The target is a cyanobacterial protein containing a (2Fe-2S) ferredoxin domain, a small fold known for carrying an iron-sulfur cluster. The binder is a 78-residue minibinder.

Target sequence: MADFSTSPSLDRVTSPNEPRPQVFVCQHRSCANNGSAETLQAFQRENLEAFDVLGCGCLGQCSSGPTVRVTSDETWYCRVKAADVPHIVDRHLKGGEPVEEKLNSRIHRMVWGMGNG

Starting binder sequence: SKKRRIIKKRLRKILEKNKEKYKNYHPSQMPILSEKQQDLLEDLDEMFEDDFEGLQLQFIVSELSKEEVEEFMKLVNQ

The site centers on a target loop running from G57 to S63, rich in glycine and cysteine. Around it lie H28, the helical residues R29 and S30, the strand residues R69, E74 and W76, and another loop bearing R106 and I107. The binder meets this surface with its second helix and the loops on either side.

All structures and binding effects described here are computed, and none has been checked by experiment. Each design is made from the best one so far, called the working design, and compared with it.

## Design 1: G54Q

Binder G54 sits in the loop after the second helix, where its backbone hydrogen-bonds to target Q61 and to the backbone of R106. G54Q is predicted to weaken binding. The model cannot place this variant on the target with confidence. Glycine probably lets the loop approach closely and bend in a way that glutamine cannot match. The starting sequence remains the working design.

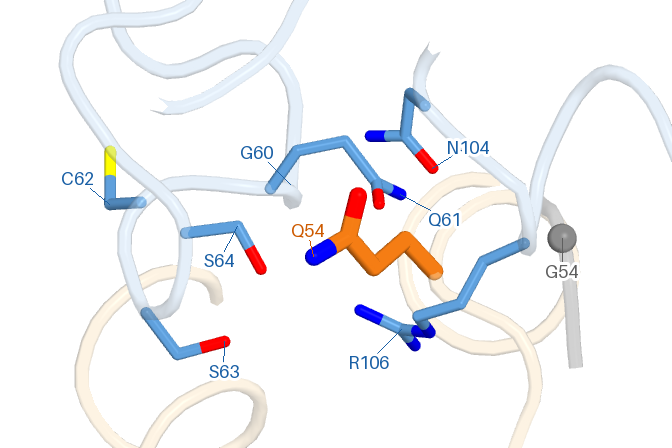
G54Q laid onto the earlier design's pose near target Q61 and R106, with the old side chain in gray, the new one in orange and target residues in blue. Here and below, any dashes link polar atoms that lie close in one sampled model; the text goes by what most predictions agree on, which may be fewer bonds.

## Design 2: Q38E

In the second helix, binder Q38 rests against target G57 and C58 and hydrogen-bonds to the C58 backbone. Q38E comes out ahead in the prediction and joins the working design. Glutamate keeps the packing but loses the hydrogen bond, while elsewhere binder E53 gains a salt bridge to target R109. The nearly unchanged shape likely preserves the fit, and a negative charge may suit a site bordered by arginines.

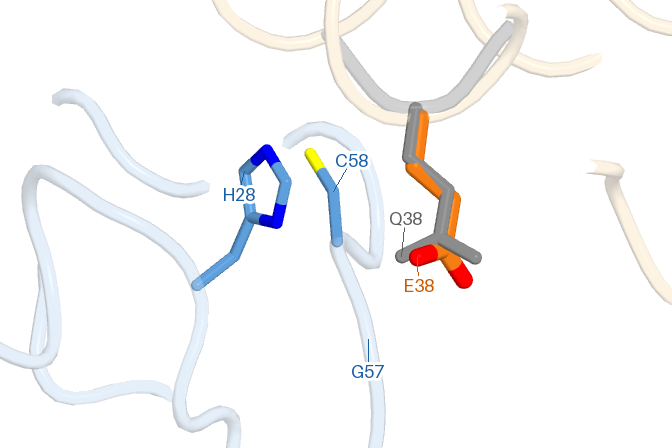
Q38E beside target H28, G57 and C58.

## Design 3: D45H

Binder D45, further along that helix, lies against target G60, hydrogen-bonds to the S63 side chain and the backbone of C62 and S63, and forms a salt bridge with R106. With D45H, the design is a much poorer predicted binder, and no reliable bound arrangement emerges. A compact carboxylate can accept hydrogen bonds from a loop while pairing with an arginine. Histidine, bulkier and lacking the negative charge, probably cannot do both.

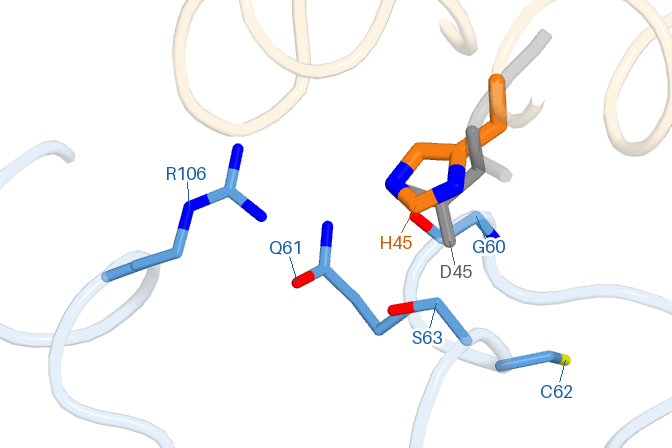
D45H at target G60, Q61, C62, S63 and R106.

## Design 4: D43N

D43N replaces a second-helix aspartate of the binder that forms a salt bridge with target R29. The design comes out behind in the prediction. N43 has no lasting contact with the target, and the bridge from binder E53 to target R109 also disappears, although binder L55 picks up packing against M110. Because asparagine is about the same size as aspartate, the missing charge is the likely cause.

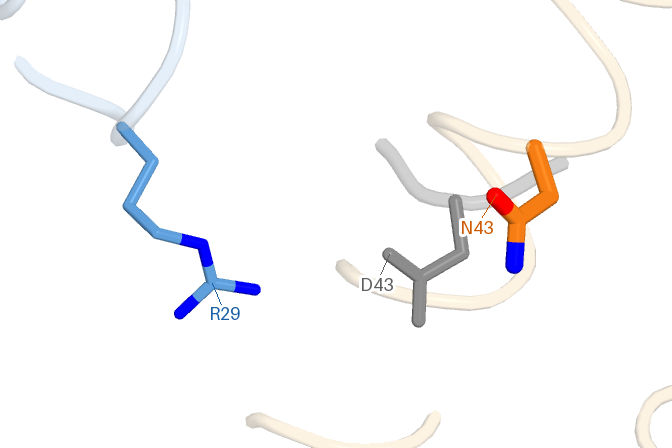
D43N next to target R29.

## Design 5: E16D + Q29N + E49P

Binder E16, in the first helix, and Q29, in a loop, make no sustained target contact. E49, in the loop after the second helix, touches and hydrogen-bonds to target S63. Together these substitutions are predicted to diminish binding. D16 and N29 also stay out of contact, while P49 trades the S63 interactions for a backbone hydrogen bond to target R106. That trade may be unfavorable, but the effect cannot be assigned to any one of the three changes.

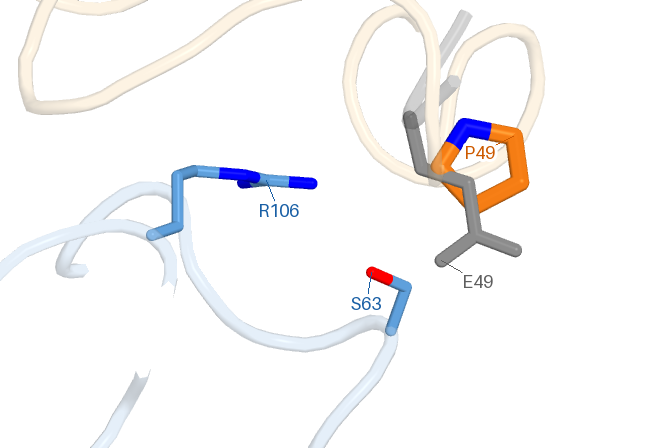
E49P with target S63 and R106.

## Design 6: D45L

D45L puts leucine in place of the binder aspartate that links the target's G60 to S63 segment with R106. Predicted binding weakens sharply, and the model finds no convincing placement for the binder. Leucine branches at the same point as aspartate but offers neither charge nor hydrogen-bond acceptors in its side chain. It would probably cover polar target groups while leaving them without partners.

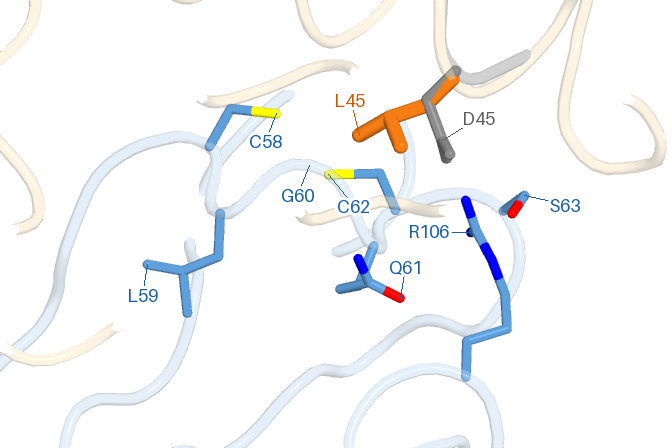
D45L laid onto the earlier design's pose, facing target C58 to S63 and R106.

## Design 7: E38H

Binder E38 lies along target G57 and C58. Changing it to histidine puts the design far behind in the prediction. How this variant would sit on the target is uncertain, so its contacts offer no explanation. Loss of charge alone seems insufficient, since the starting design docks with neutral glutamine here. A rigid ring may fit this stretch less well than a slender, flexible chain.

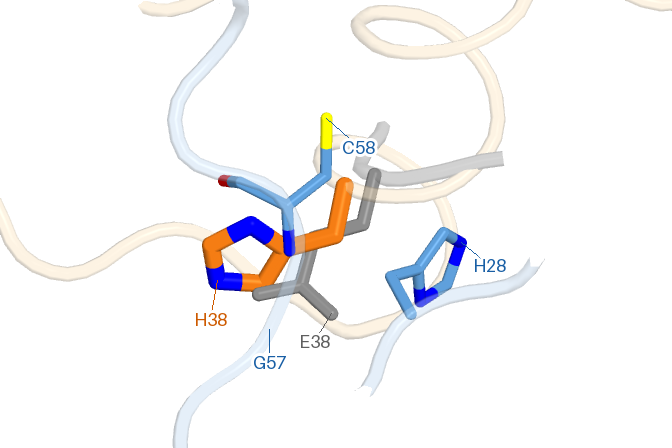
E38H near target H28, G57 and C58.

## Design 8: M30D + E49F

These substitutions alter two binder loops: M30 leans on target W76, and E49 contacts target S63. The pair yields a poorer predicted binder. D30 leaves W76 for a salt bridge with target R69. F49 leaves S63, lies against R106 and hydrogen-bonds to it through its own backbone, and binder D45 adds packing against target Q61. The new contacts apparently do not repay the lost ones, perhaps because an exposed salt bridge is worth less than covering a tryptophan, though neither substitution is tested alone.

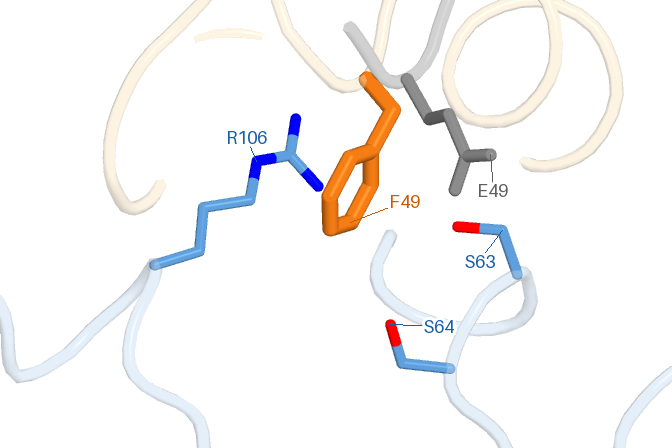
E49F with target S63, S64 and R106.

## Design 9: M30W

M30W exchanges the binder methionine resting on target W76 for a large aromatic residue. This is predicted to weaken binding. W30 still touches W76 and also reaches target L59, so the contacts themselves do not account for the result. Flexible methionine may settle onto this surface more easily than a rigid indole.

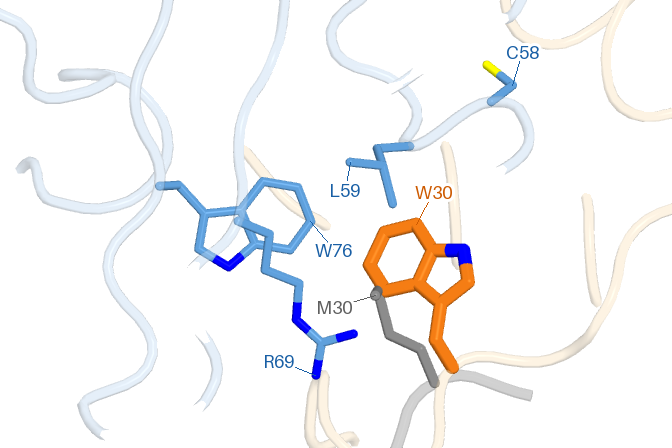
M30W among target C58, L59, R69 and W76.

## Design 10: E53L

Binder E53, a loop residue next to G54, packs against target R109 and forms a salt bridge with it. In the prediction, E53L falls behind the working design. Leucine turns to target M110 and V111, and binder E49 gains a backbone hydrogen bond to R106. A plausible reading is that nonpolar contact at this edge of the site is worth less than the charge pair it replaces.

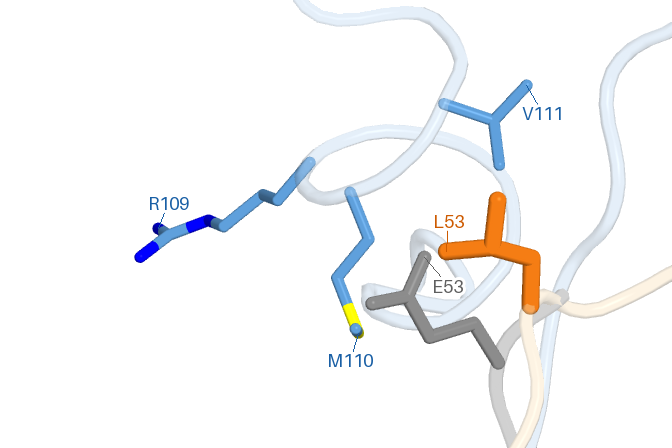
E53L alongside target R109, M110 and V111.

## Design 11: E46Q + E49P + Q58Y

Binder E46, in the second helix, and Q58, in the third, have no persistent target contacts, whereas E49 hydrogen-bonds to target S63 and lies against it. The combination is predicted to boost binding, and all three substitutions enter the working design.

Q46 hydrogen-bonds to target S30 and packs against S63, Y58 rests on target L59, and P49 only grazes R106. Binder E38 also comes into contact with target H28. Two previously idle positions now engage the target, which probably helps, and Q46 may make up for the S63 contact that position 49 gives up. That would fit design 5, where E49P comes without Q46, but the individual contributions are unresolved.

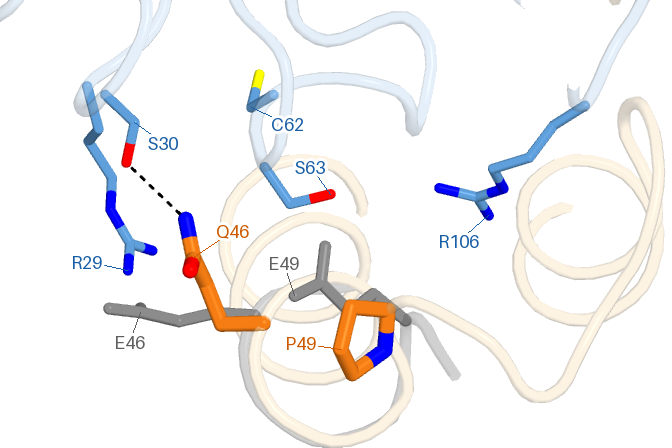
E46Q and E49P with target R29, S30, C62, S63 and R106.

## Design 12: D43N

D43N is now applied to the updated working design, in which binder D43 still pairs with target R29. It is predicted to diminish binding greatly. N43 again holds no contact, and its neighbors loosen too: binder E38 leaves target H28, D39 loses its backbone hydrogen bond to R29, and E42 no longer packs against R29. The salt bridge may hold the arginine where other residues of the helix can use it.

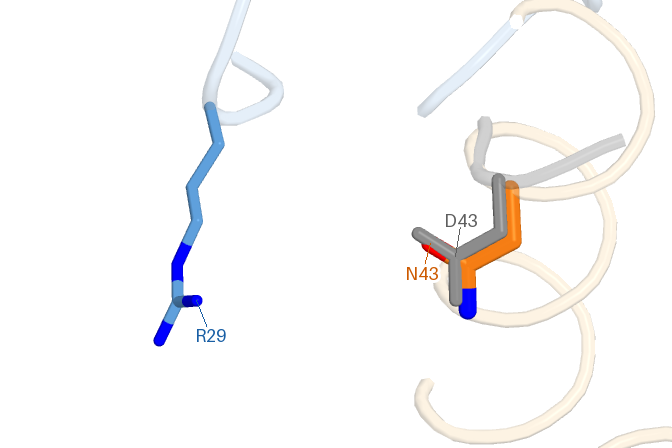
D43N opposite target R29.

## Design 13: D45L

Binder D45 retains its contacts with target G60, C62, S63 and R106 when D45L is tried in the current background. The result is a far poorer predicted binder, with no dependable docked structure. The added contacts of Q46 and Y58 evidently cannot replace the polar network around this aspartate.

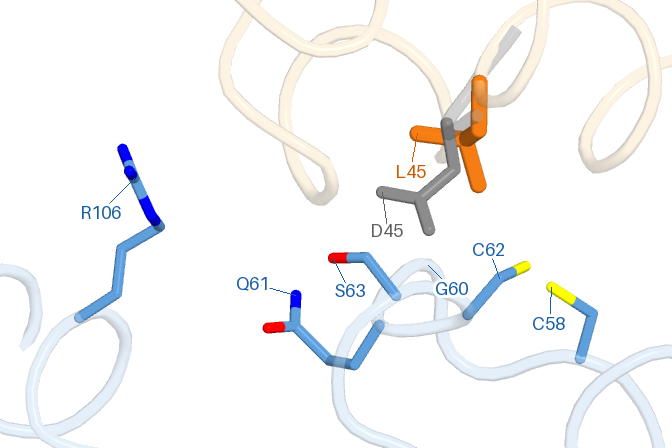
D45L near target C58, G60, Q61, C62, S63 and R106.

## Design 14: E16D + I32E

Neither binder E16 in the first helix nor I32 in the loop before the second helix touches the target consistently. The pair is predicted to strengthen binding, and both substitutions are carried forward. D16 and E32 make no stable contacts either, so the interface does not explain the gain. Added negative charge might complement the site's arginines at a distance, or the binder's own conformation might shift, but neither substitution can be credited separately.

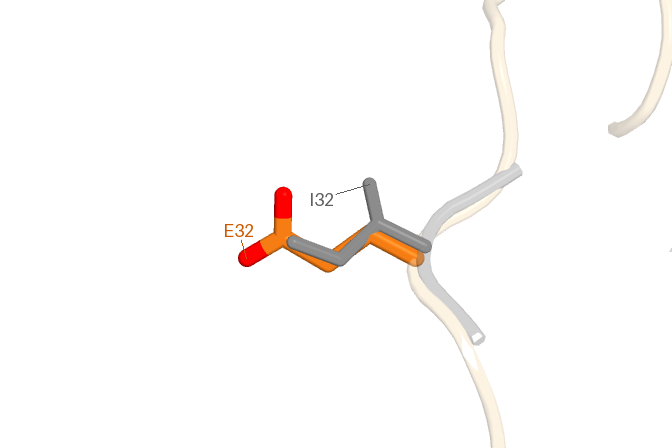
I32E, with no target residue close enough to be drawn.

## Design 15: E38I

At this stage binder E38 lies against target H28, G57 and C58. E38I comes out far behind in the prediction. Isoleucine keeps contact with H28 and C58 but loses G57. Taken with the histidine result, this suggests that the position needs a long, flexible side chain with a polar tip, which both glutamate and glutamine provide.

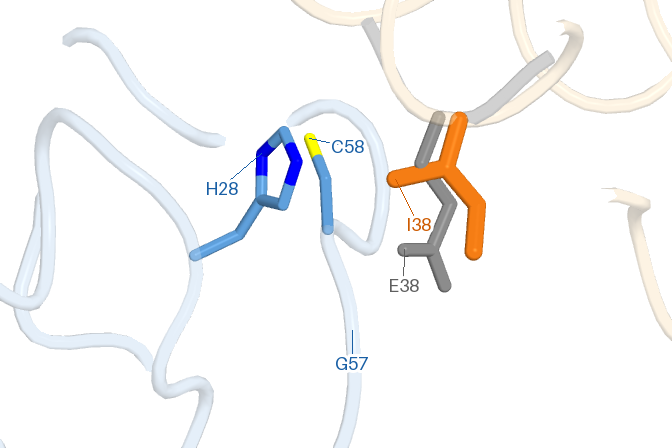
E38I against target H28, G57 and C58.

## Design 16: K2R

Binder K2 sits at the start of the first helix, with no regular target contact. K2R leaves predicted binding essentially unchanged and is not adopted. Arginine likewise stays clear of the target, and exchanging one positive side chain for another there presumably alters little.

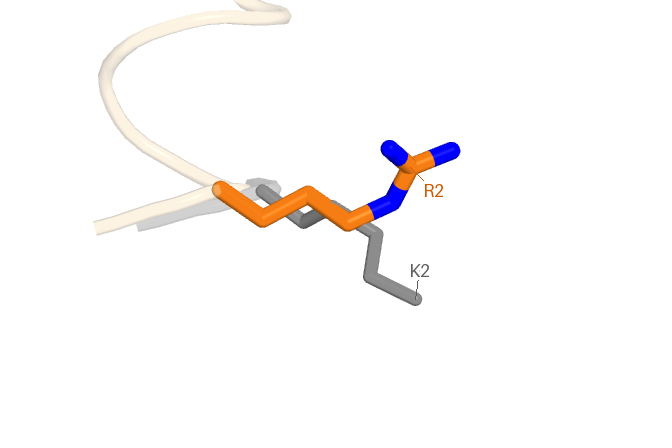
K2R, with no target residue near enough to show.

## Design 17: D43E

D43E lengthens the binder side chain that pairs with target R29 while preserving its charge. The substitution is predicted to weaken binding markedly. E43 fails to maintain the salt bridge, binder E38 loses contact with target H28, and Q46 no longer packs against target S63. Since both asparagine and glutamate fall short, the position appears to need aspartate's short reach as well as its charge.

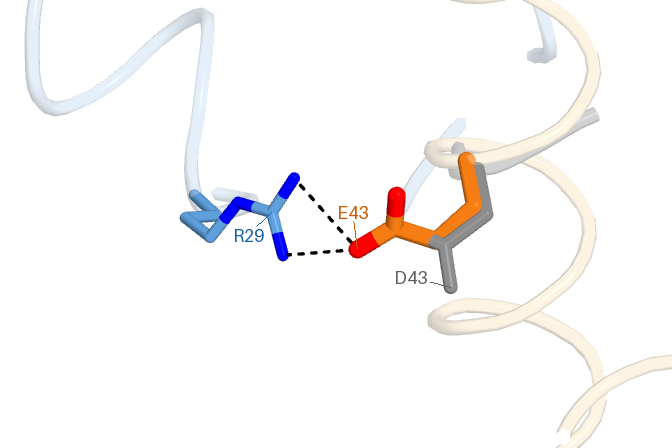
D43E beside target R29.

## Design 18: N24K

Binder N24, in the first helix, has no enduring contact with the target. N24K gives a better predicted binder and is kept. Lysine forms no such contact either, leaving the improvement unexplained by the interface. Its greater helix propensity might steady this part of the binder.

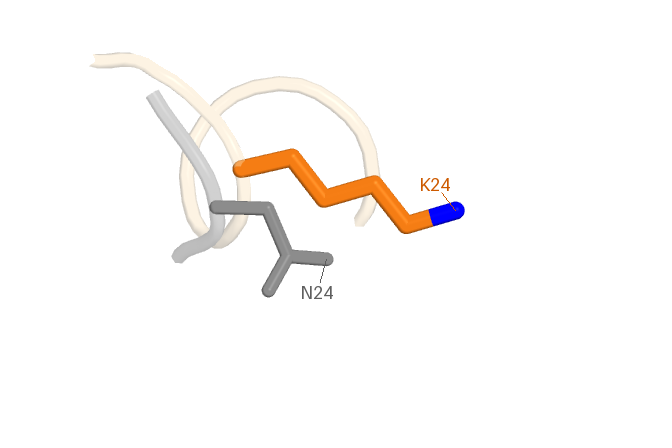
N24K, with no target residue within drawing range.

## The resulting design and the site's preferences

Design 18 is the best overall, carrying E16D + N24K + I32E + Q38E + E46Q + E49P + Q58Y. It comes out far ahead of the starting design in the prediction, and its interface is modeled with confidence.

Final binder sequence: SKKRRIIKKRLRKILDKNKEKYKKYHPSQMPELSEKQEDLLEDLDQMFPDDFEGLQLYFIVSELSKEEVEEFMKLVNQ

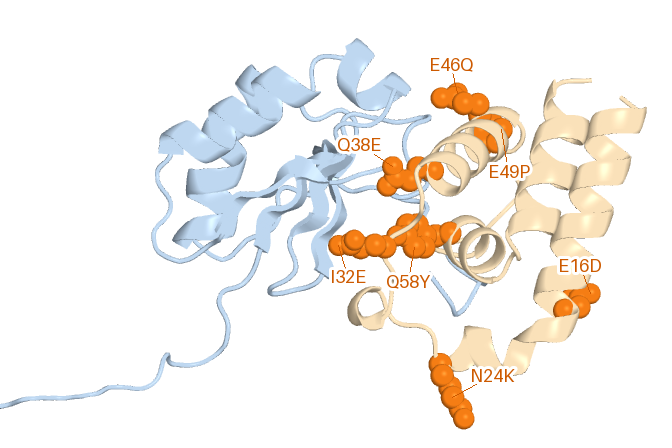
The whole final complex, with the target in pale blue, the binder in pale orange and side chains that differ from the start as orange spheres.

The predictions favor an acidic second helix with precisely sized side chains. Binder D45 ties the target's G60 to S63 segment to R106, and D43 pairs with target R29; aspartate is preferred over every alternative tried at both. Binder D39 and E42, never varied, also engage target H28 and R29, with E42 reaching S30 and C62. Position 38 favors slender glutamate along target H28, G57 and C58.

Around that core, the models favor glycine at binder position 54 for backbone contact with target Q61 and R106, flexible methionine at 30 against target W76, and glutamate over leucine at 53. Polar Q46 at target S30 and S63 and aromatic Y58 on target L59 are supported only as a group with P49. Binder P27, L41 and L55 supply further packing, though no substitutions probe them.

The changes to avoid, according to these predictions, are neutralizing or lengthening D43, putting histidine or leucine at 45, placing a ring or a branched nonpolar residue at 38, and crowding position 54. Larger or more hydrophobic side chains can add contacts here and still lower predicted binding.